# Reshaping a nanobody's interface with ParE

The target was ParE, a plasmid stabilization system protein from an unclassified Flavobacterium. The site lay mostly on its helices, where hydrophobic side chains sat among charged ones, and extended to a strand near the start of the chain.

Target sequence: MLKSVRWSSFASKDLSNLLDYLEAKWNKKVCLNFIEKLDHSIHQIQINPAQFPYFNASLQIRKCVITKHNSLFYRVTSTRIEILRLYDTRQNPNDFSF

Starting nanobody: QVQLVESGGGLVQAGGSLRLSCAASGSISSIYRMGWYRQAPGKQRDFLAVIFDNGRTYYADSVKGRFTISRDNAKNTAYLQMNSLKVEDTAVYYCAAADSESGTISYWGQGTQVTVSS

In silico complex, binder last:
Amino acid sequence: MLKSVRWSSFASKDLSNLLDYLEAKWNKKVCLNFIEKLDHSIHQIQINPAQFPYFNASLQIRKCVITKHNSLFYRVTSTRIEILRLYDTRQNPNDFSF
Amino acid sequence: QVQLVESGGGLVQAGGSLRLSCAASGSISSIYRMGWYRQAPGKQRDFLAVIFDNGRTYYADSVKGRFTISRDNAKNTAYLQMNSLKVEDTAVYYCAAADSESGTISYWGQGTQVTVSS
Repeated sequence: MLKSVRWSSFASKDLSNLLDYLEAKWNKKVCLNFIEKLDHSIHQIQINPAQFPYFNASLQIRKCVITKHNSLFYRVTSTRIEILRLYDTRQNPNDFSF
Repeated sequence: QVQLVESGGGLVQAGGSLRLSCAASGSISSIYRMGWYRQAPGKQRDFLAVIFDNGRTYYADSVKGRFTISRDNAKNTAYLQMNSLKVEDTAVYYCAAADSESGTISYWGQGTQVTVSS
């Protein structure tokens, strides 16, 4: 049985902002392709939550690269996978908040 | 705890139209996105369209211009208006949803048959 997935309100807003950016810069097809990669990545996390490396081990935050420019940050609990943030990999890591 | 029920399927002649509905019920806080997929026997399930709670939509190339997804947030219901139907559109049509907590497609309907005759 796969663990359920929960998105923080910050992560949901991160996705909305990213899709706004991609649609403005590119087109809706690029947005759809990103959504498909995101859904695939989340499914991979559900299959094996520990497969992706820690970004911050003391806070138990793991990082899954979705594209070369975007990564998903998550935590695994006993009951669920918590999607914490969706950040651009070109951002300064010191500016990340969880 | 979310249940999805599709309706509106049936038999239609090529060139005709159908409107599918997908009503969500149960322990719903807010439905973040809803989508439509279809599957013909022996084939993989194909993505068709998705609509987000803010009205953002995306379509597969195979249905762009012919199909329109919409939603009524007050009723937690999504619709798929299918125009200019072709025999190739014959399939079982599935509704899918993600609530605000899951963010990811986690709920599927039982499907409704659409058959397009020539």

Every structure and every effect on binding here was a computational prediction, not a measurement. Numbering runs sequentially along each chain, and residues belong to the binder unless marked as the target's.

At the start, CDR2 covered target L19 and parts of the stretch from target K28 to I35. In CDR1, R33 formed a salt bridge with target D39, while CDR3 hydrogen-bonded to target W7. Each mutant was built from, and compared with, the best design so far, called the incumbent.

## F to I at position 52, R to W at 56, Y to Q at 58

The binder bearing these substitutions was predicted to engage the target far less tightly than the starting design, which remained the incumbent. In CDR2, F52 had rested on target L19 and I35, R56 had paired with target D20, and Y58 had covered target K28, C31, L32 and I35. The mutant could not be placed reliably, perhaps because both aromatic rings had left a largely hydrophobic patch.

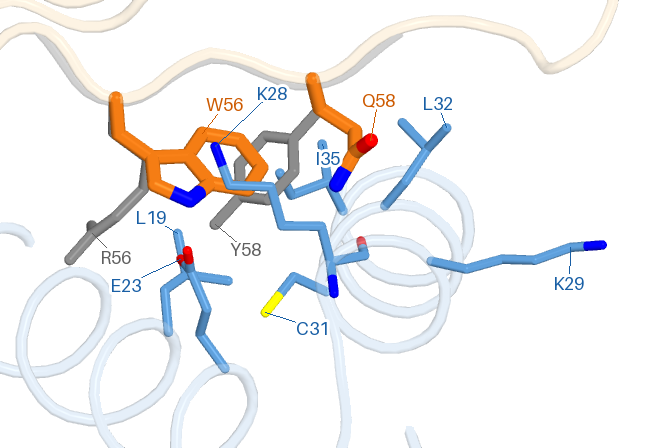
Y to Q at position 58 and R to W at 56, overlaid on the earlier pose, with old side chains gray, new ones orange and target residues, including L19, K28 and L32, blue. Throughout, dashed lines are the polar contacts of just the one model drawn; the description keeps to bonds found in a majority of the models.

## R to K at position 56, G to L at 103

Owing to this pair, the modelled complex strengthened, and the mutant became the incumbent. K56 gave up arginine's packing on target L19 but formed salt bridges with target E23 as well as D20. In CDR3, glycine had only grazed target W7, whereas leucine packed against target W7 and S12, and neighbouring S102 settled onto target V5. Better charge pairing, more buried surface or both could explain the gain.

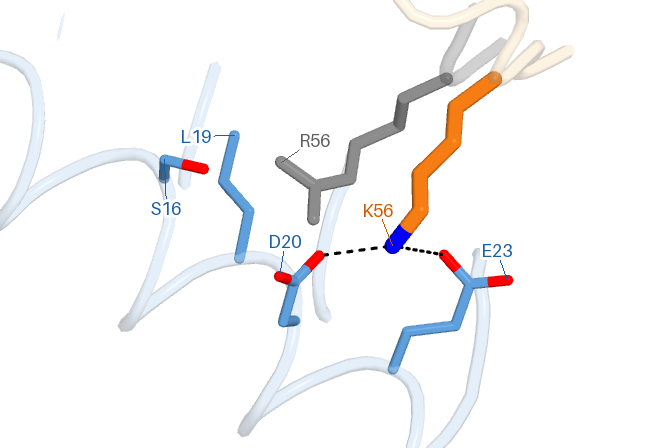
R to K at position 56, beside target L19, D20 and E23.

## S to G at position 102, L to G at 103, T to A at 104

In short, the prediction for this mutant was far worse. A104 still reached target I42, but the glycines lost the packing on target V5, W7 and S12 and a hydrogen bond to that tryptophan. Removing side chains probably left CDR3 both more flexible and a poorer fit.

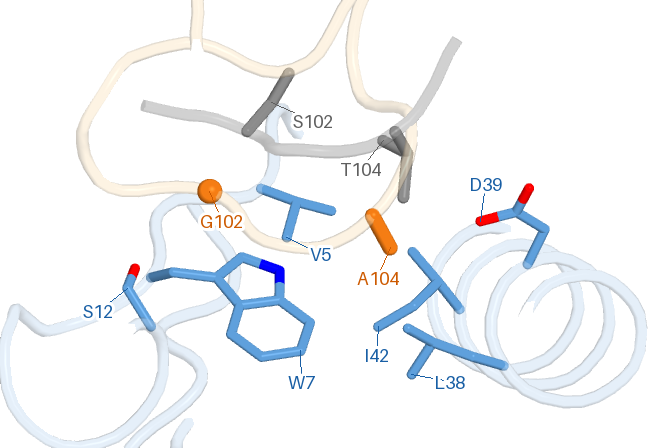
T to A at position 104 and S to G at 102, near target V5, W7 and I42.

## Y to V at position 32, S to W at 102

What these substitutions produced was much weaker predicted binding. Y32 in CDR1 had only brushed target L15 and L19, while S102 had fitted against target V5 and W7. No dependable pose emerged, so crowding of the strand by tryptophan was only one possible cause.

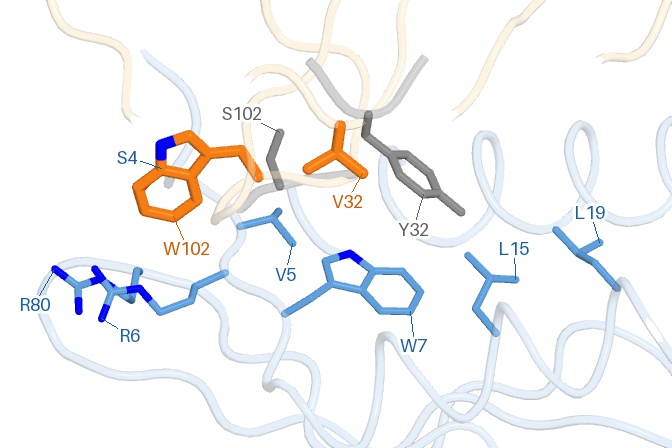
S to W at position 102 and Y to V at 32, near target V5, W7, L15 and L19.

## Y to L at position 59, S to F at 102

This pair seemed to leave the computed affinity lower. L59 in CDR2 skimmed target L32 as tyrosine had, and F102 kept serine's packing on target V5 and backbone hydrogen bond to target W7. The contacts did not explain the decline.

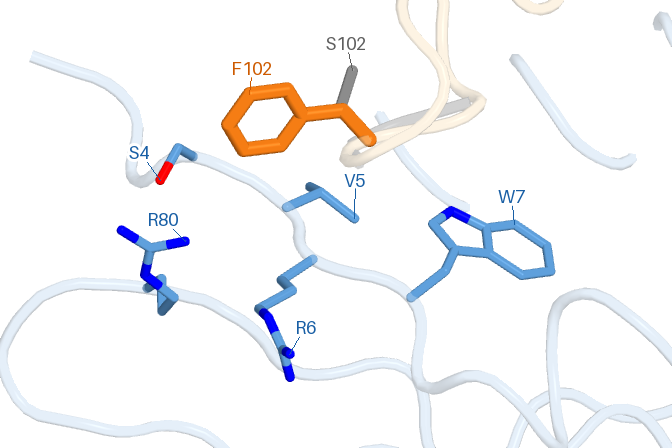
S to F at position 102, beside target V5, R6 and W7.

## R to Y at position 33, T to E at 57, L to P at 103

This mutant was predicted to hold the target far less tightly than the incumbent did. R33 had paired with target D39, T57 had made a backbone hydrogen bond to target K28, and L103 had lain on target W7 and S12. No convincing complex formed in the modelling. Tyrosine cannot make a salt bridge and proline restricts the backbone, so either may have contributed.

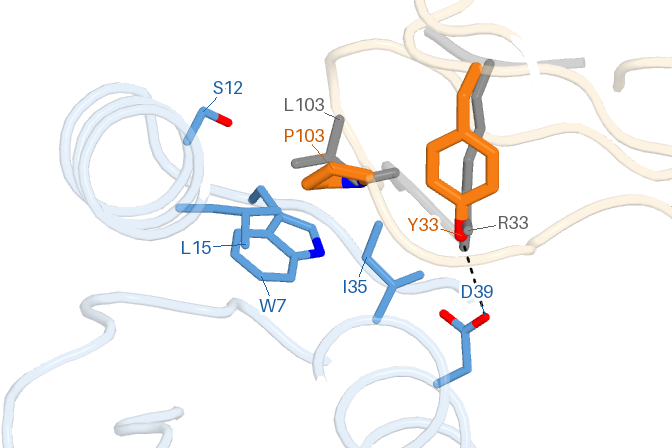
L to P at position 103 and R to Y at 33, near target W7, S12 and D39.

## T to Q at position 57, L to F at 103

With these substitutions, the modelled complex weakened greatly. Yet Q57 retained the backbone hydrogen bond to target K28, and F103 met target W7 and S12 as leucine had. Nothing in these contacts accounted for so large a loss.

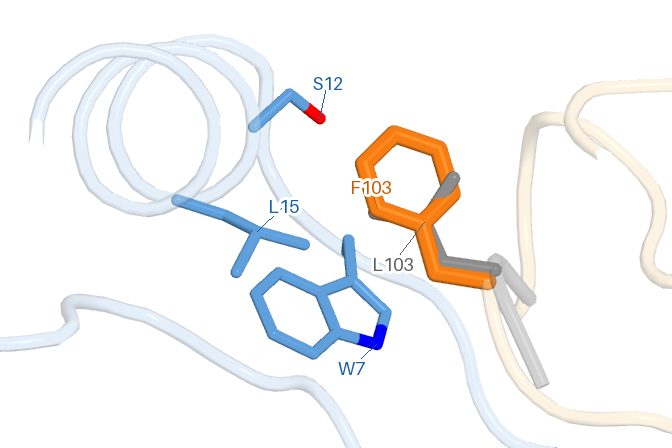
L to F at position 103, beside target W7, S12 and L15.

## R to S at position 33, T to Y at 57, S to D at 102

Put briefly, the computed result was much worse. Serine removed the charge that had paired with target D39, tyrosine added bulk where T57 had bonded to target K28, and aspartate put a charge where S102 had touched hydrophobic target V5. Without a trustworthy pose, all remained plausible causes.

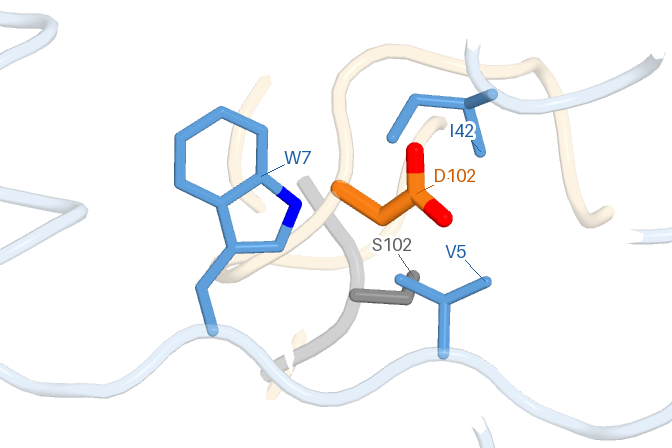
S to D at position 102, overlaid on the earlier pose near target V5, W7 and I42.

## F to L at position 52, S to E at 100, S to Q at 106

What this combination produced was tighter predicted binding, and it became the incumbent, with K56 and L103 carried along. In CDR3, S106 had made no lasting contact, but the longer glutamine hydrogen-bonded to target Q46. L52 lost phenylalanine's packing on target I35 and only grazed target L19, while position 100 had no stable partner before or after.

Elsewhere, R33 now packed on target I35, L103 on target L15 and T104 on target D39. The gain may have come from the new hydrogen bond, this closer seating or both.

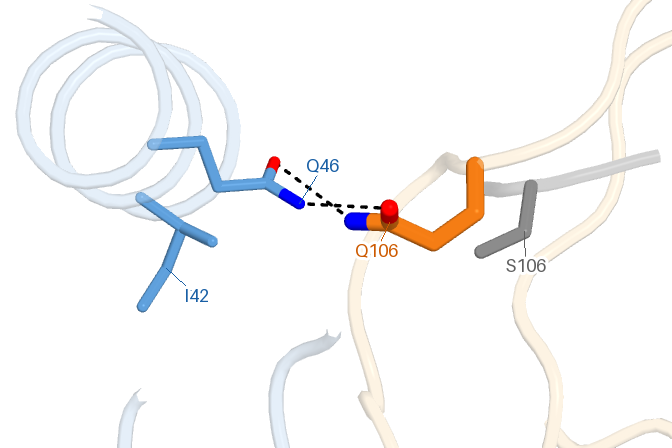
S to Q at position 106, beside target I42 and Q46.

## Y to W at position 58, T to E at 104

These substitutions appeared to leave predicted affinity far lower. Y58 had hydrogen-bonded to target E23 while lying along the helix, and T104 had nestled against target L38, D39 and I42. The mutant's placement was uncertain. Tryptophan may have been too large, or glutamate may have been repelled by target D39.

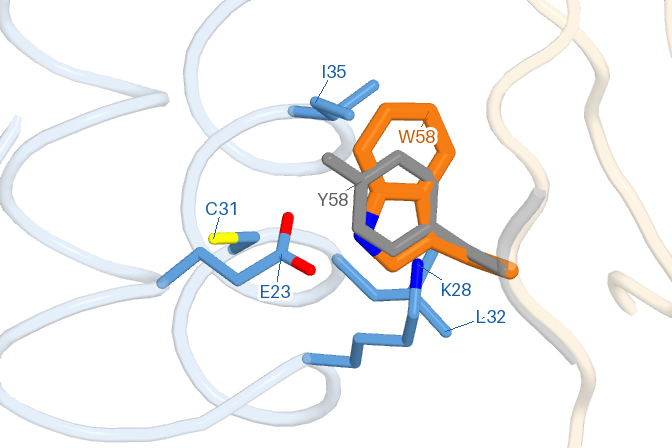
Y to W at position 58, overlaid on the earlier pose near target E23, K28 and L32.

## S to G at position 102, T to V at 104, I to L at 105

The binder carrying these substitutions was expected to engage ParE far less tightly than the incumbent. G102 kept the backbone bond to target W7 but lost target V5, and V104 retained only target I42. I105 had packed on target D39 and made a backbone hydrogen bond to it, whereas leucine scarcely reached it. CDR3 seemed to have loosened on both strand and helix.

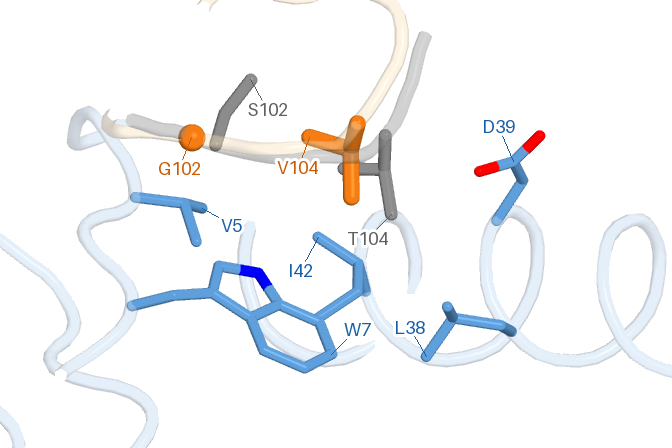
T to V at position 104 and S to G at 102, near target V5, W7, D39 and I42.

## R to Y at position 33, E to F at 101, I to R at 105

Owing to this set, the predicted complex weakened sharply. It removed the charges that had linked R33 to target D39 and E101 to target R6, and replaced the isoleucine lying against target D39. The lost salt bridges were a reasonable explanation, although no reliable pose was available to check it.

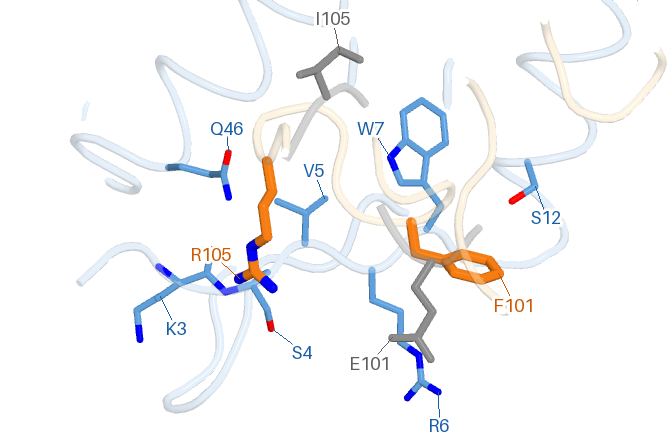
E to F at position 101 and I to R at 105, overlaid on the earlier pose near target R6, W7 and Q46.

## Y to N at position 32, Y to F at 59

Summed up, the prediction was far worse. N32 lost tyrosine's faint contact with target L15 and L19, and F59 still just brushed target L32. Further away, T104 stopped packing on target L38, and I105 on target D39. One or both tyrosines may therefore have supported the interface indirectly.

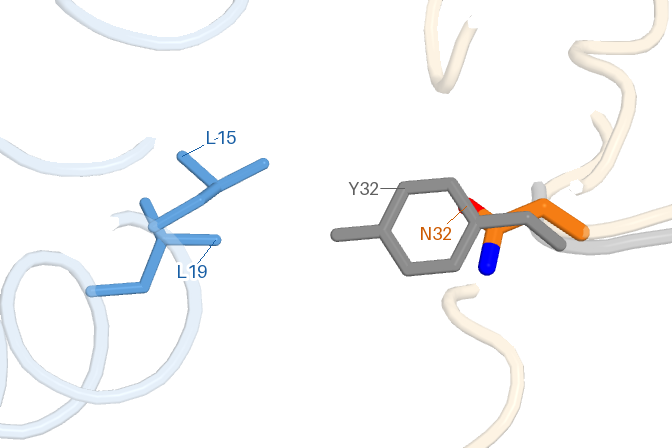
Y to N at position 32, beside target L15 and L19.

## R to H at position 33, L to M at 103

What this pair yielded was much weaker modelled binding. Histidine, shorter than arginine and mostly uncharged, lost the salt bridge to target D39 and the packing on target I35. M103 held target W7 and S12 but no longer L15, and Y58 lost its bond to target E23. Either substitution could have been responsible.

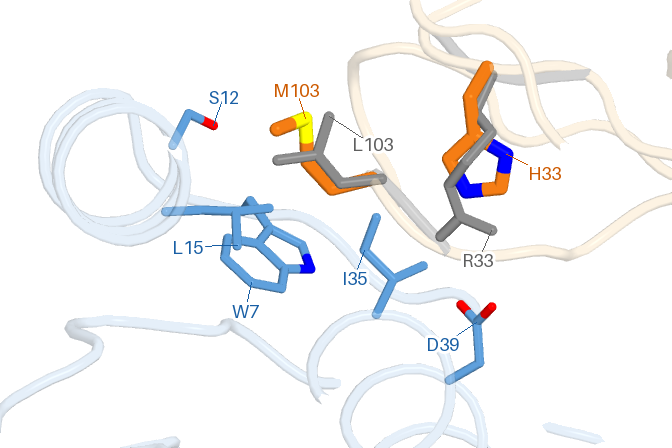
L to M at position 103 and R to H at 33, near target W7, L15, I35 and D39.

## S to G at position 102, T to V at 104

It seemed that this pair left computed affinity far lower, so the earlier substitution at 105 was not needed for a large loss. V104 kept threonine's packing on target L38, D39 and I42, but G102 again lost target V5. R33 also slipped from target I35, Y58 from target E23 and L103 from target L15. Serine's side chain or threonine's hydroxyl may have helped seat the binder.

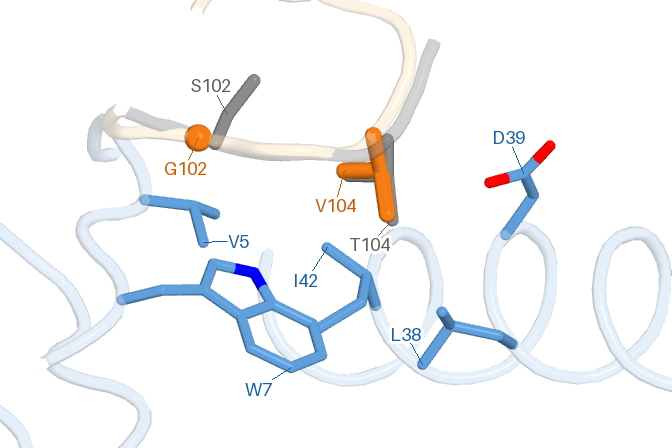
T to V at position 104 and S to G at 102, near target V5, L38, D39 and I42.

## S to D at position 102, L to I at 103

This mutant was modelled as gripping the target far less tightly than the incumbent. Both positions still contacted target W7, but D102 lost target V5 and I103 lost target S12 and L15. Hydrogen bonds from Y58 to target E23 and I105 to target D39 also disappeared. The added charge, or isoleucine's branching close to the backbone, may have spoiled the loop's fit.

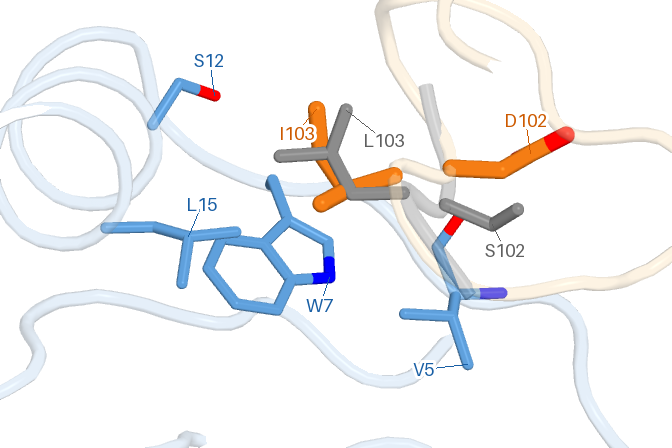
L to I at position 103 and S to D at 102, near target V5, W7, S12 and L15.

## Y to L at position 58, T to S at 104

With these substitutions, the computed complex weakened. L58 kept target K28 and L32 but lost E23, C31 and I35, and S104 held only target I42. Nearby, K56 let go of target D20, and T57 of target K28. The smaller side chains apparently covered too little helical surface.

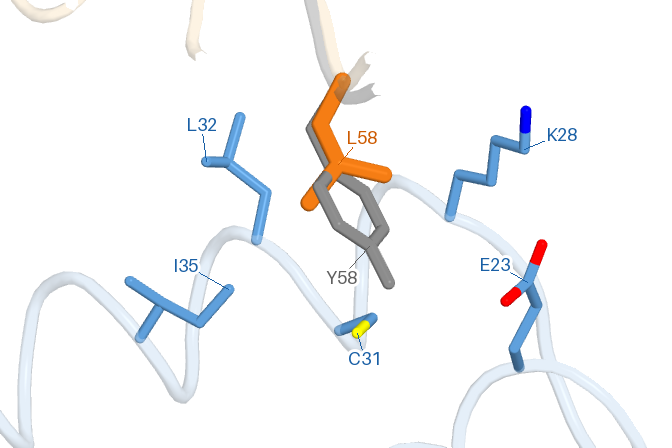
Y to L at position 58, beside target E23, K28, L32 and I35.

## Y to T at position 32, E to D at 101, Q to Y at 106

The predicted verdict, in brief, was much worse. Y32 had lain lightly by target L15 and L19, E101 had paired with target R6, and Q106 had bonded to target Q46. Aspartate kept the charge with less reach, and tyrosine replaced a flexible amide with a ring, but the pose was too uncertain to suggest which substitution mattered.

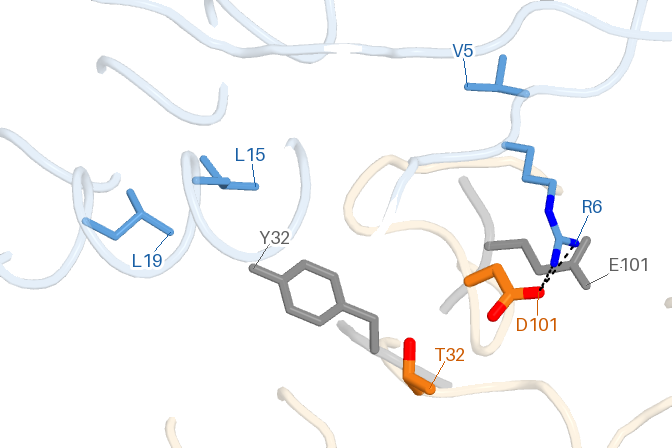
E to D at position 101 and Y to T at 32, near target R6, L15 and L19.

## Y to F at position 58, S to Y at 102

What these substitutions gave was far weaker predicted binding. Phenylalanine lacked the hydroxyl that had presumably linked Y58 to target E23, and tyrosine put a large ring where S102 had fitted against target V5. The modelling settled on no clear arrangement, and either change could have hurt.

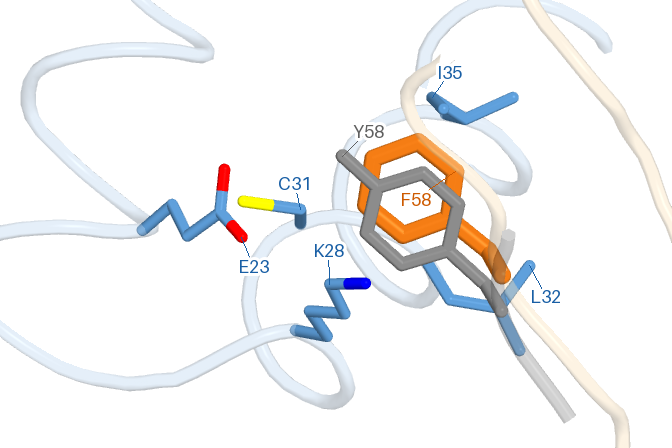
Y to F at position 58, beside target E23, K28, L32 and I35.

## The resulting nanobody

The best design combined R to K at position 56 and G to L at 103 with F to L at 52, S to E at 100 and S to Q at 106. It was predicted to bind far better than the start, with a confidently modelled interface.

Final sequence: QVQLVESGGGLVQAGGSLRLSCAASGSISSIYRMGWYRQAPGKQRDFLAVILDNGKTYYADSVKGRFTISRDNAKNTAYLQMNSLKVEDTAVYYCAAADEESLTIQYWGQGTQVTVSS

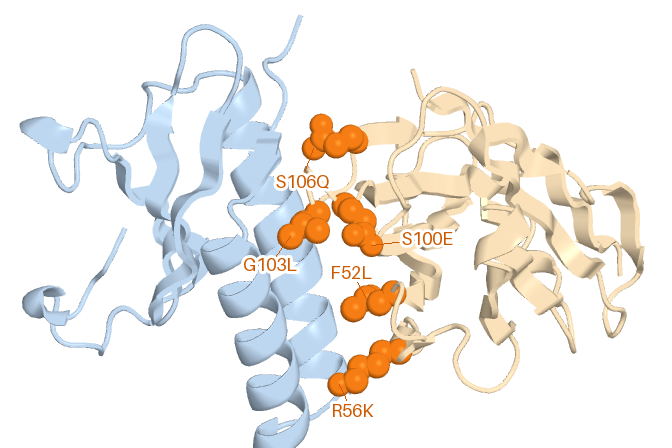
The whole final complex, with the target pale blue, the binder pale orange and side chains that differ from the start as orange spheres.

## What ParE wanted from a binder

On the helices, the predictions favored positive side chains facing acidic ones: R33 at target D39, and K56 at target D20 and E23. They also favored tyrosine at 58, which combined broad packing with a hydrogen bond to target E23. The framework contributed F47 against target L32 and E36, and D61 paired with target K29, though neither was varied.

In CDR3, the favored pattern was glutamate at 101 for target R6 and the backbone of W7, a small serine at 102 by target V5, and leucine at 103 across target W7, S12 and L15. T104 and I105 fitted around target D39, and a long polar glutamine at 106 reached target Q46.

The predictions disfavored mutants that removed the charge at 33, replaced Y32 or Y58, or put glycine, aromatic rings or acids at positions 102 to 104. Even conservative swaps that kept their contacts could fare badly. Because substitutions always came in groups, these preferences applied more firmly to the combinations than to any single residue.